The target is a YdhG-like domain-containing protein from Bacteroidota, and the binder is an antibody Fv.

Target sequence: MSSKKVDEFLEKLEHPLKEEMMALRDTIMKVHSEITEDVKWGGPSFYYKGDIATFSLRVKDTLTLVFHQAEGLTSGSVLEPASKGKAYAKFKSLDEVEAKSKELQAVIKQWIQLRDKS

Starting Fv: VH: QVQLVESGGGVVRPGRSLRLSCAASGFTIKDYEMNWVRQAPGKGLEWVAYISSIRSPTYYRDSVKGRFTISRDDSKNTLYLQMNSLRTEDTAVYYCARDSLGLDEKGNEVYLMPVWGLGTTVTVSS VL: DIVMTQSPLSLSVTPGEPASISCRSSQSLFDVYDFNVLDWYLQKPGHSPQLLIYLASSRYSGVPDRFSGSGSGTEYTLKISRVEAEDVGVYYCMQALRLRRTFGQGTKLEIK

Predicted structure:
């Protein structure tokens, strides 16, 4: 599916951690060819048989990727539990994006496995 | 007591420059994102510029981009707005405002701008 | 930019009577945390703006309970259950969904 909407959104986006966001987008989209993206809830959002995660744009000094349903996701320390069954993955620099990329991708793969079984 | 006090306003002719200062007391600006917001006479509020808690990056409304520069000196606990090539439409009261992530009484994370300065008046006229 | 549109732009109210101010945004302010990121400010004559309501419906500390906010998506309302003389001023809605904040035009509230 075309990512034109997300490209246009990011082109105009004013956010201190925009480079980190673009790197994470690439990292997430590489996990599976059927992951799609859109702009929802005020930020870039990723979908595979259900909403995976969405970038928060309100937090400016930390880039937060909000997982909408974290139940059953047990991979790594990259996720911080949050209320209402959500979880956060947080990044403050490109170095952190690189350091946490494999663990983040493992979480996305776990989501895919869970959704493929239902 | 948390306070912001602006200074450096005045009356200038078009094309001239002014430097606004915003002195903070009761907190350390190093830890906060900061904004400039202006209000033309008899008009509404208009965001002007933003600086992150890390000093970079900075962002500006389109009408001032390239002419205004937001900066801060953490050692002096002071925010600045350098205004070059001033135009009559820049005439306004200029406020600095603190932007911060905090917790409400219920423990929810909230992104608030409750702390504003007193304002300093800039008049650009021939 | 997210355009914020207020109505009415001017309101004249008898003391003790209710007041209602509407704010519409050009796009949804509903965020990934399930909040509507819309704040209300009051600017009293000769003063800087003061925060009244944040996240559409939460009262800021020290704000009287006669002020309430509601709404979601693109439509928001500020209500004052019983207007008092100290409520005179200009009310602004502001979206904080984006770093680049934008304000409504303001609603001037006066006492009859």
């Amino acid at each position: 599916m075309s990512s034109k909407k997300v490209d246009e959104f990011l082109e105009k986006l004013e956010h201190p951690l925009k480079e980190e966001m673009m790197a994470l987008r690439d990292t997430i989209m590489k996990v599976h060819s059927e992951i799609t993206e859109d702009v929802k809830w005020g930020g870039p959002s990723f979908y595979y048989k259900g909403d995976i995660a969405t970038f928060s744009l309100r937090v400016k000094d930390t880039l937060t990727l909000v997982f909408h349903q974290a139940e059953g996701l047990t991979s790594g320390s990259v996720l911080e539990p949050a209320s209402k069954g959500k979880a956060y993955a947080k990044f403050k620099s490109l170095d952190e994006v690189e350091a946490k990329s494999k663990e983040l991708q493992a979480v996305i793969k776990q989501w895919i496995q869970l959704r493929d079984k239902s | 007591q948390v306070q912001l006090v602006e200074s450096g306003g005045g009356v200038v002719r078009p094309g001239r420059s002014l430097r606004l200062s915003c002195a903070a007391s009761g907190f350390t600006i190093k830890d906060y994102e900061m904004n400039w917001v202006r209000q033309a006479p008899g008009k509404g509020l208009e965001w002007v510029a933003y600086i992150s808690s890390i000093r970079s990056p900075t962002y500006y409304r389109d009408s001032v981009k390239g002419r205004f520069t937001i900066s801060r000196d953490d050692s002096k606990n002071t925010l600045y707005l350098q205004m070059n090539s001033l135009r009559t439409e820049d005439t306004a009261v200029y406020y600095c405002a603190r932007d911060s992530l905090g917790l409400d009484e219920k423990g929810n994370e909230v992104y608030l701008m409750p702390v504003w300065g007193l304002g300093t008046t800039v008049t650009v006229s021939s | 930019d997210i355009v914020m549109t207020q109505s009415p732009l001017s309101l004249s109210v008898t003391p003790g009577e209710p007041a209602s101010i509407s704010c519409r945004s050009s796009q949804s302010l509903f965020d990934v945390y399930d909040f509507n990121v819309l704040d209300w400010y009051l600017q009293k004559p000769g003063h800087s703006p003061q925060l009244l309501i944040y996240l559409a419906s939460s009262r800021y500390s020290g704000v009287p309970d006669r002020f309430s906010g509601s709404g979601s998506g693109t439509e928001y309302t500020l209500k004052i259950s019983r207007v008092e003389a100290e409520d005179v001023g200009v009310y602004y809605c502001m979206q904080a969904l984006r770093l680049r904040r934008t304000f409504g035009q303001g609603t001037k509230l006066e006492i009859k």

The site consists mostly of loops and strands. It includes a loop from Glu14 to Leu17, another bearing Trp41 and Gly42, and a strand surface with Thr54, Val66 and Tyr88. Its other charged residues include Arg58, Lys60, Asp61, Lys84 and Lys86.

Binder residues are marked VH or VL, and unmarked residues belong to the target. Numbering is sequential along each chain. All structures here are computed, so every effect on binding is a prediction, not a measurement.

## Mutant 1

How does VH p.Tyr59Leu / VH p.Tyr111Trp / VL p.Arg100His compare with the starting design?

Result: Predicted binding is far weaker, and the start remains the running best. There, VH Tyr59 lies against Glu14, His15 and Pro16 and hydrogen-bonds to the His15 backbone. VH Tyr111 rests on Arg58 and Val59, and VL Arg100 forms a salt bridge with Glu14. The mutant cannot be placed reliably on the target, and no single edit can be blamed.

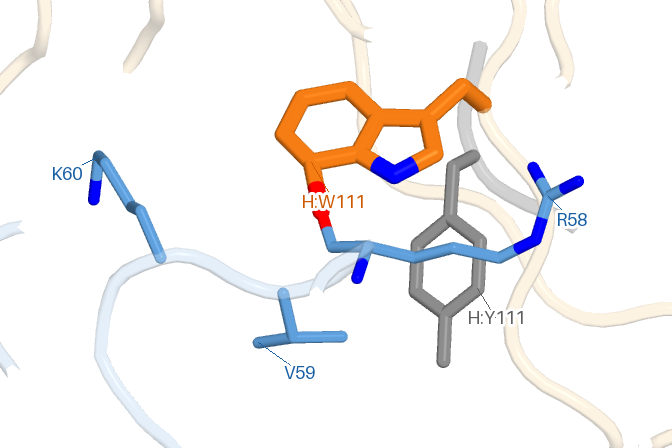
VH p.Tyr111Trp is shown with the old side chain in gray, the new one in orange, and target Arg58, Val59 and Lys60 in blue. Dashes in these pictures mark polar contacts in a single prediction; the description keeps to bonds found in a majority of the models.

## Mutant 2

What does VL p.Phe35Asp do in CDR-L1?

Result: The edit is predicted to be helpful and is carried forward. The phenylalanine only grazes Arg58, whereas aspartate forms a salt bridge with it. VH Asp104 also pairs with Arg58, VH Val110 packs against it, and the VL Val32 backbone gains a hydrogen bond to Lys86. These gains apparently outweigh the loss of salt bridges from VH Glu33 and VH Asp99 to Lys60.

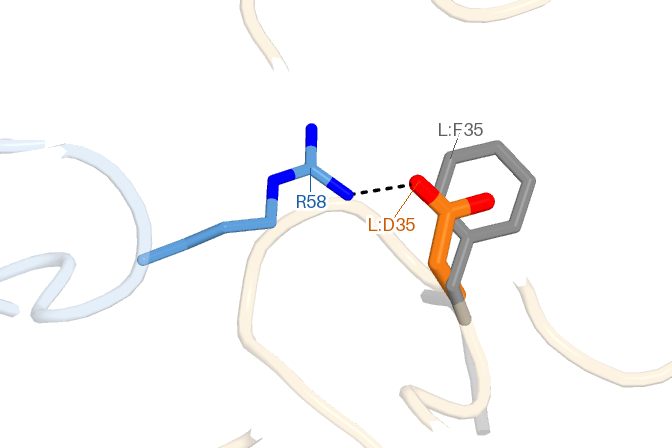
VL p.Phe35Asp is shown beside target Arg58.

## Mutant 3

Next door, what is the effect of VL p.Asp34Tyr?

Result: It comes out behind the running best in the prediction and is dropped. Tyrosine trades a salt bridge with Lys86 for packing against Arg58 and Val59. Elsewhere, VH Asp104 and VH Val110 lose their hold on Arg58. New contacts, including a salt bridge from VH Arg55 to Glu20, seem not to compensate.

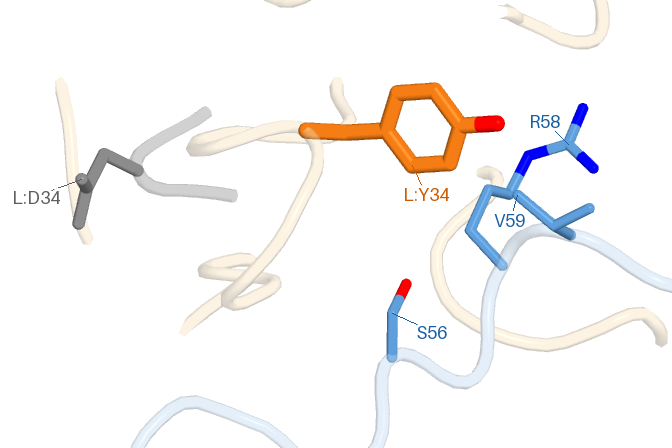
VL p.Asp34Tyr appears with target Ser56, Arg58 and Val59, the old binder overlaid on the new pose.

## Mutant 4

How does VL p.Val32Trp fare?

Result: It is predicted to be very harmful, so valine stays. The valine nestles against Thr54, Ser56 and Val66 while its backbone bonds to Lys86. The mutant yields no trustworthy complex, but a reasonable inference is that the bulky indole does not fit this space.

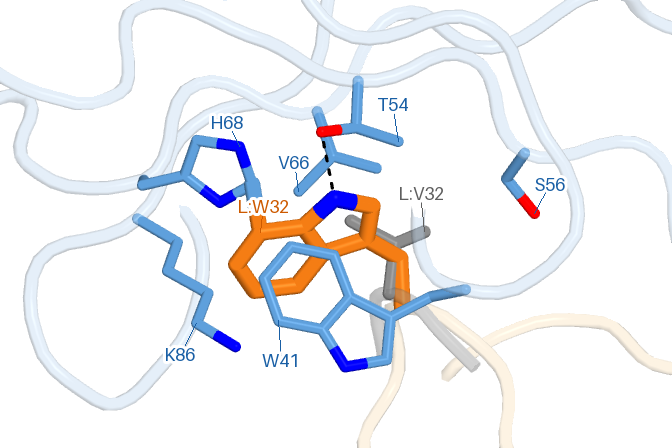
VL p.Val32Trp is drawn among target Trp41, Thr54, Ser56, Val66, His68 and Lys86.

## Mutant 5

What follows from the charge reversal VH p.Lys106Asp in CDR-H3?

Result: Predicted binding is much stronger, and this becomes the running best. The lysine merely brushes Ser83, while aspartate lies against Lys84 and forms a salt bridge. VL Val32 also regains a backbone-to-backbone hydrogen bond with Trp41. Offering Lys84 an opposite charge probably explains much of the gain.

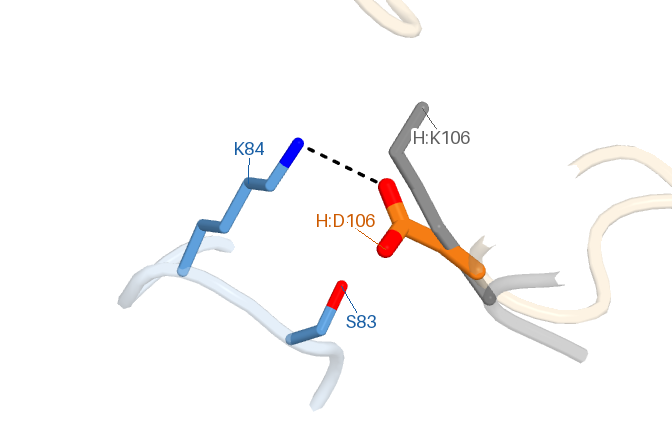
VH p.Lys106Asp is shown with target Ser83 and Lys84.

## Mutant 6

Where does VH p.Ile54Pro / VL p.Tyr33His / VL p.Val37Thr stand?

Result: It falls behind in the prediction, and none of the edits is kept. Proline gives up the packing of VH Ile54 against Pro16 and Asp61. VL His33 keeps the hydrogen bond to Ser56 and adds one to Tyr88, but no longer reaches Val66. VL Thr37 loses a marginal contact with Arg58. Reduced packing is a plausible cause, though the edits cannot be separated.

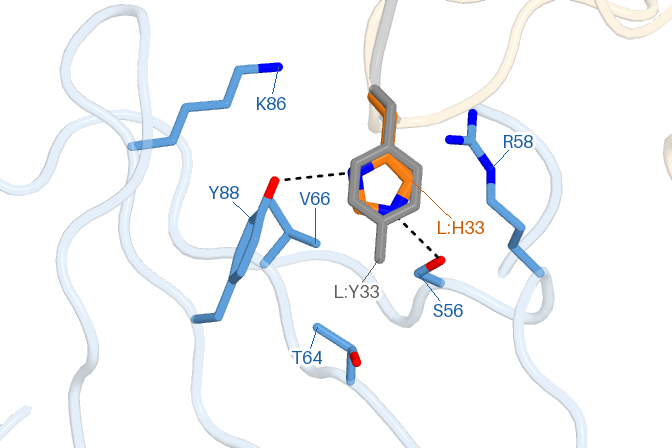
VL p.Tyr33His appears with target residues including Ser56, Arg58, Val66 and Tyr88.

## Mutant 7

What happens with VH p.Asn108Asp / VH p.Tyr111Glu / VL p.Val37Asn?

Result: The mutant comes out ahead in the prediction, and all three edits join the running best. VH Asp108 retains the hydrogen bond to Tyr88 and now packs against it too. VH Glu111 preserves the tyrosine's packing with Val59 and Lys60, adding a salt bridge to Lys60 and a hydrogen bond to its backbone. VL Asn37, like the valine, hardly meets Arg58. Engaging Lys60 may outweigh repulsion between VH Glu111 and nearby Asp61, but credit belongs to the set.

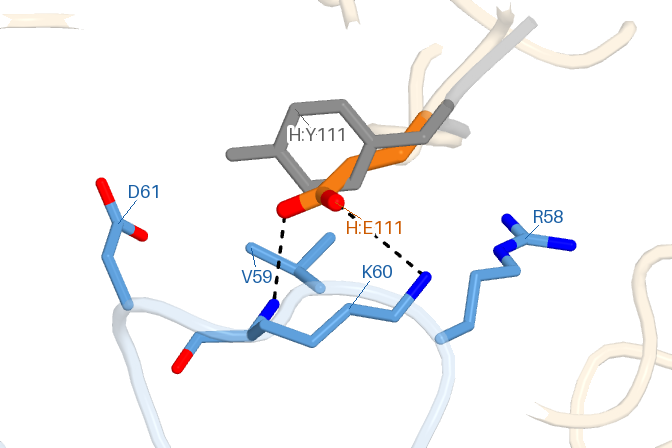
VH p.Tyr111Glu is drawn beside target Arg58, Val59, Lys60 and Asp61.

## Mutant 8

How does a hydrophobic side chain do in VH p.Asp106Leu?

Result: Predicted binding is weaker, and aspartate is retained. Leucine touches Ser83 and Lys84 but cannot form the salt bridge, and VH Ile54 loses its packing elsewhere. Since aspartate outranks both lysine and leucine here, the negative charge itself seems to matter.

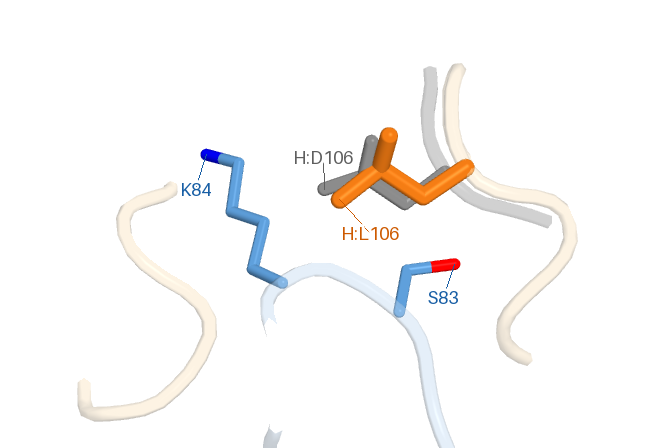
VH p.Asp106Leu is shown with target Ser83 and Lys84.

## Mutant 9

What does the extra carbon of VH p.Val110Ile do?

Result: It is predicted to be harmless but offers no advantage, so the running best stands. Both side chains rest against Arg58. Neighboring VH Glu111 loses its packing with Lys60 at no evident cost.

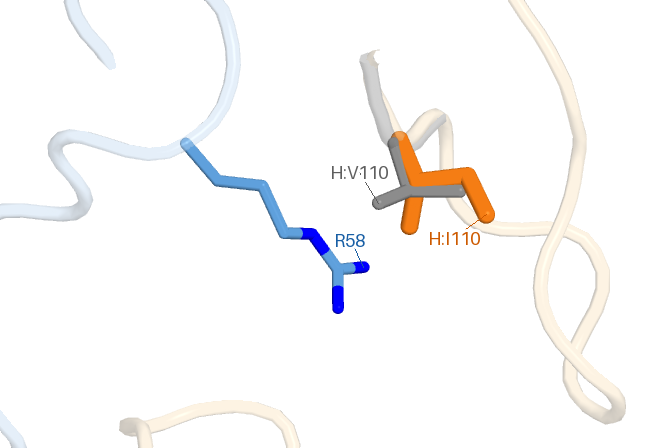
VH p.Val110Ile appears next to target Arg58.

## Mutant 10

In CDR-H2, what is the effect of VH p.Tyr59Asn?

Result: The mutant lands far behind in the prediction and is set aside. Asparagine touches and hydrogen-bonds to Glu14, but loses the tyrosine's packing against His15 and the bond to its backbone. The hydrogen bond from VL Arg98 to the Gly42 backbone also disappears. The shorter side chain probably cannot span this loop as tyrosine does.

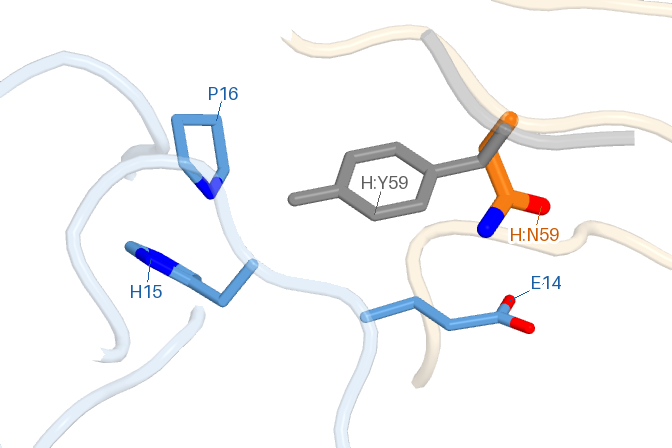
VH p.Tyr59Asn is drawn with target Glu14, His15 and Pro16.

## Mutant 11

How does VH p.Arg55Gln compare with the running best?

Result: Predicted binding is about the same, and the edit is not adopted. Arginine forms a salt bridge with Glu20 and a hydrogen bond to the Pro16 backbone, while glutamine makes no lasting contact. The contacts do not explain why this loss costs so little, although salt bridges exposed to water often contribute little.

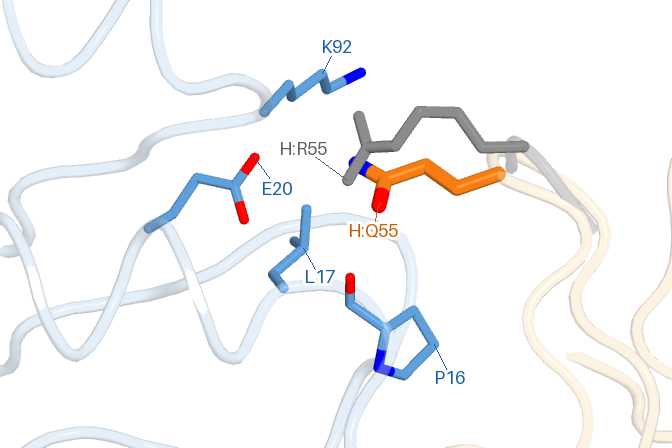
VH p.Arg55Gln is shown with target Pro16, Leu17, Glu20 and Lys92.

## Mutant 12

What comes of VH p.Tyr59Gly / VH p.Asp106Thr / VL p.Leu55His?

Result: The combination is predicted to be very harmful and is discarded. It removes the ring lying against Glu14 and His15, takes away the charge that pairs with Lys84, and replaces a leucine that only skims Arg58. The first two losses are the likelier causes, but the mutant's modelled placement is too uncertain to reveal its contacts.

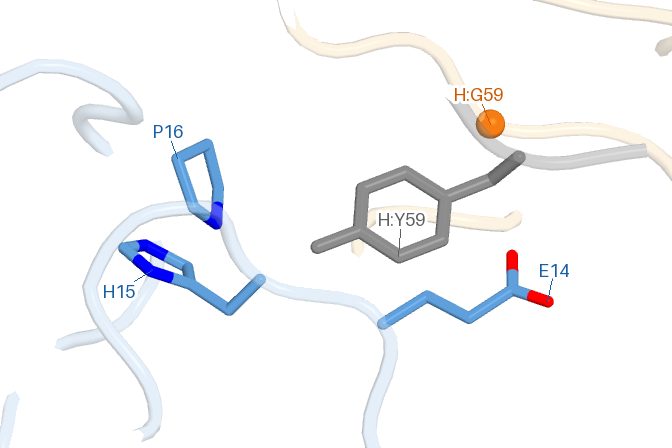
VH p.Tyr59Gly appears beside target Glu14, His15 and Pro16.

## Mutant 13

How does the isomer swap VL p.Leu99Ile fare in CDR-L3?

Result: Predicted binding is weaker, so leucine stays. Both residues lie against Lys60, leaving no direct explanation. However, VH Tyr50 loses contact with Pro16, and VL Arg98 loses its bond to Gly42. Branching closer to the backbone may shift the loop.

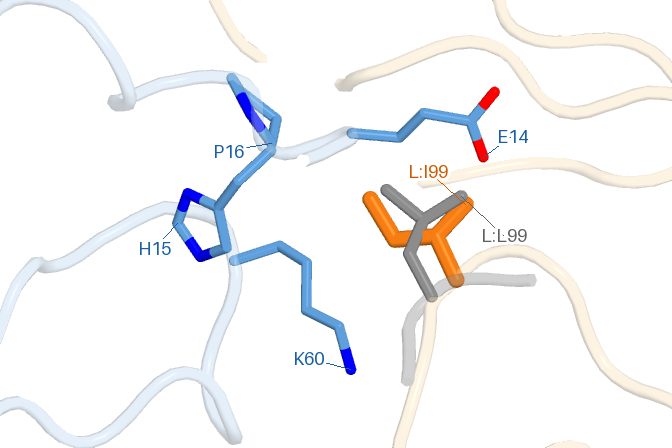
VL p.Leu99Ile is drawn with target Glu14, His15, Pro16 and Lys60.

## Mutant 14

What does the acidic side chain of VH p.Tyr59Glu do?

Result: It comes out far behind in the prediction and is not kept. Glutamate still touches Glu14, but puts two negative charges together and loses the His15 contacts. Repulsion may contribute, yet neutral asparagine also does badly, which points to the missing tyrosine contacts as the shared cause.

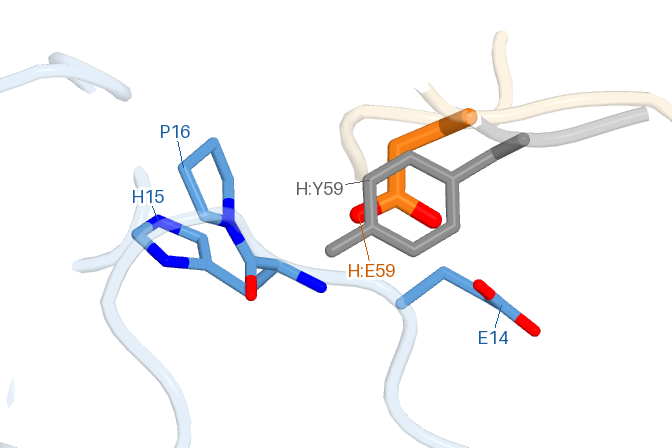
VH p.Tyr59Glu is shown with target Glu14, His15 and Pro16.

## What the predictions favor

The overall best is mutant 7, with far stronger predicted binding than the start. It carries VH p.Lys106Asp / VH p.Asn108Asp / VH p.Tyr111Glu / VL p.Phe35Asp / VL p.Val37Asn.

Final Fv: VH: QVQLVESGGGVVRPGRSLRLSCAASGFTIKDYEMNWVRQAPGKGLEWVAYISSIRSPTYYRDSVKGRFTISRDDSKNTLYLQMNSLRTEDTAVYYCARDSLGLDEDGDEVELMPVWGLGTTVTVSS VL: DIVMTQSPLSLSVTPGEPASISCRSSQSLFDVYDDNNLDWYLQKPGHSPQLLIYLASSRYSGVPDRFSGSGSGTEYTLKISRVEAEDVGVYYCMQALRLRRTFGQGTKLEIK

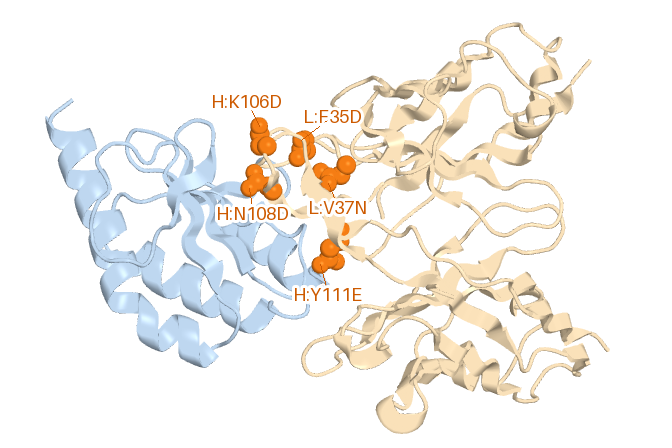
The whole final complex shows the target in pale blue, the binder in pale orange, and side chains that differ from the start as orange spheres.

The predictions favor acidic side chains in CDR-L1 and CDR-H3 facing the target's basic residues. Single edits support VL Asp35 at Arg58, VL Asp34 at Lys86 and VH Asp106 at Lys84. VH Glu111 at Lys60 and VH Asp108 at Tyr88 are supported only as part of a group.

Elsewhere they favor particular shapes: tyrosine at VH 59 against Glu14 and His15, compact valine at VL 32 against Thr54, Ser56 and Val66, and leucine over isoleucine at VL 99. VH 110 tolerates isoleucine, and VH 55 tolerates glutamine. The predictions argue against shortening VH Tyr59, placing a bulky ring at VL 32, or trading the acids at VL 34, VL 35 and VH 106 for packing alone.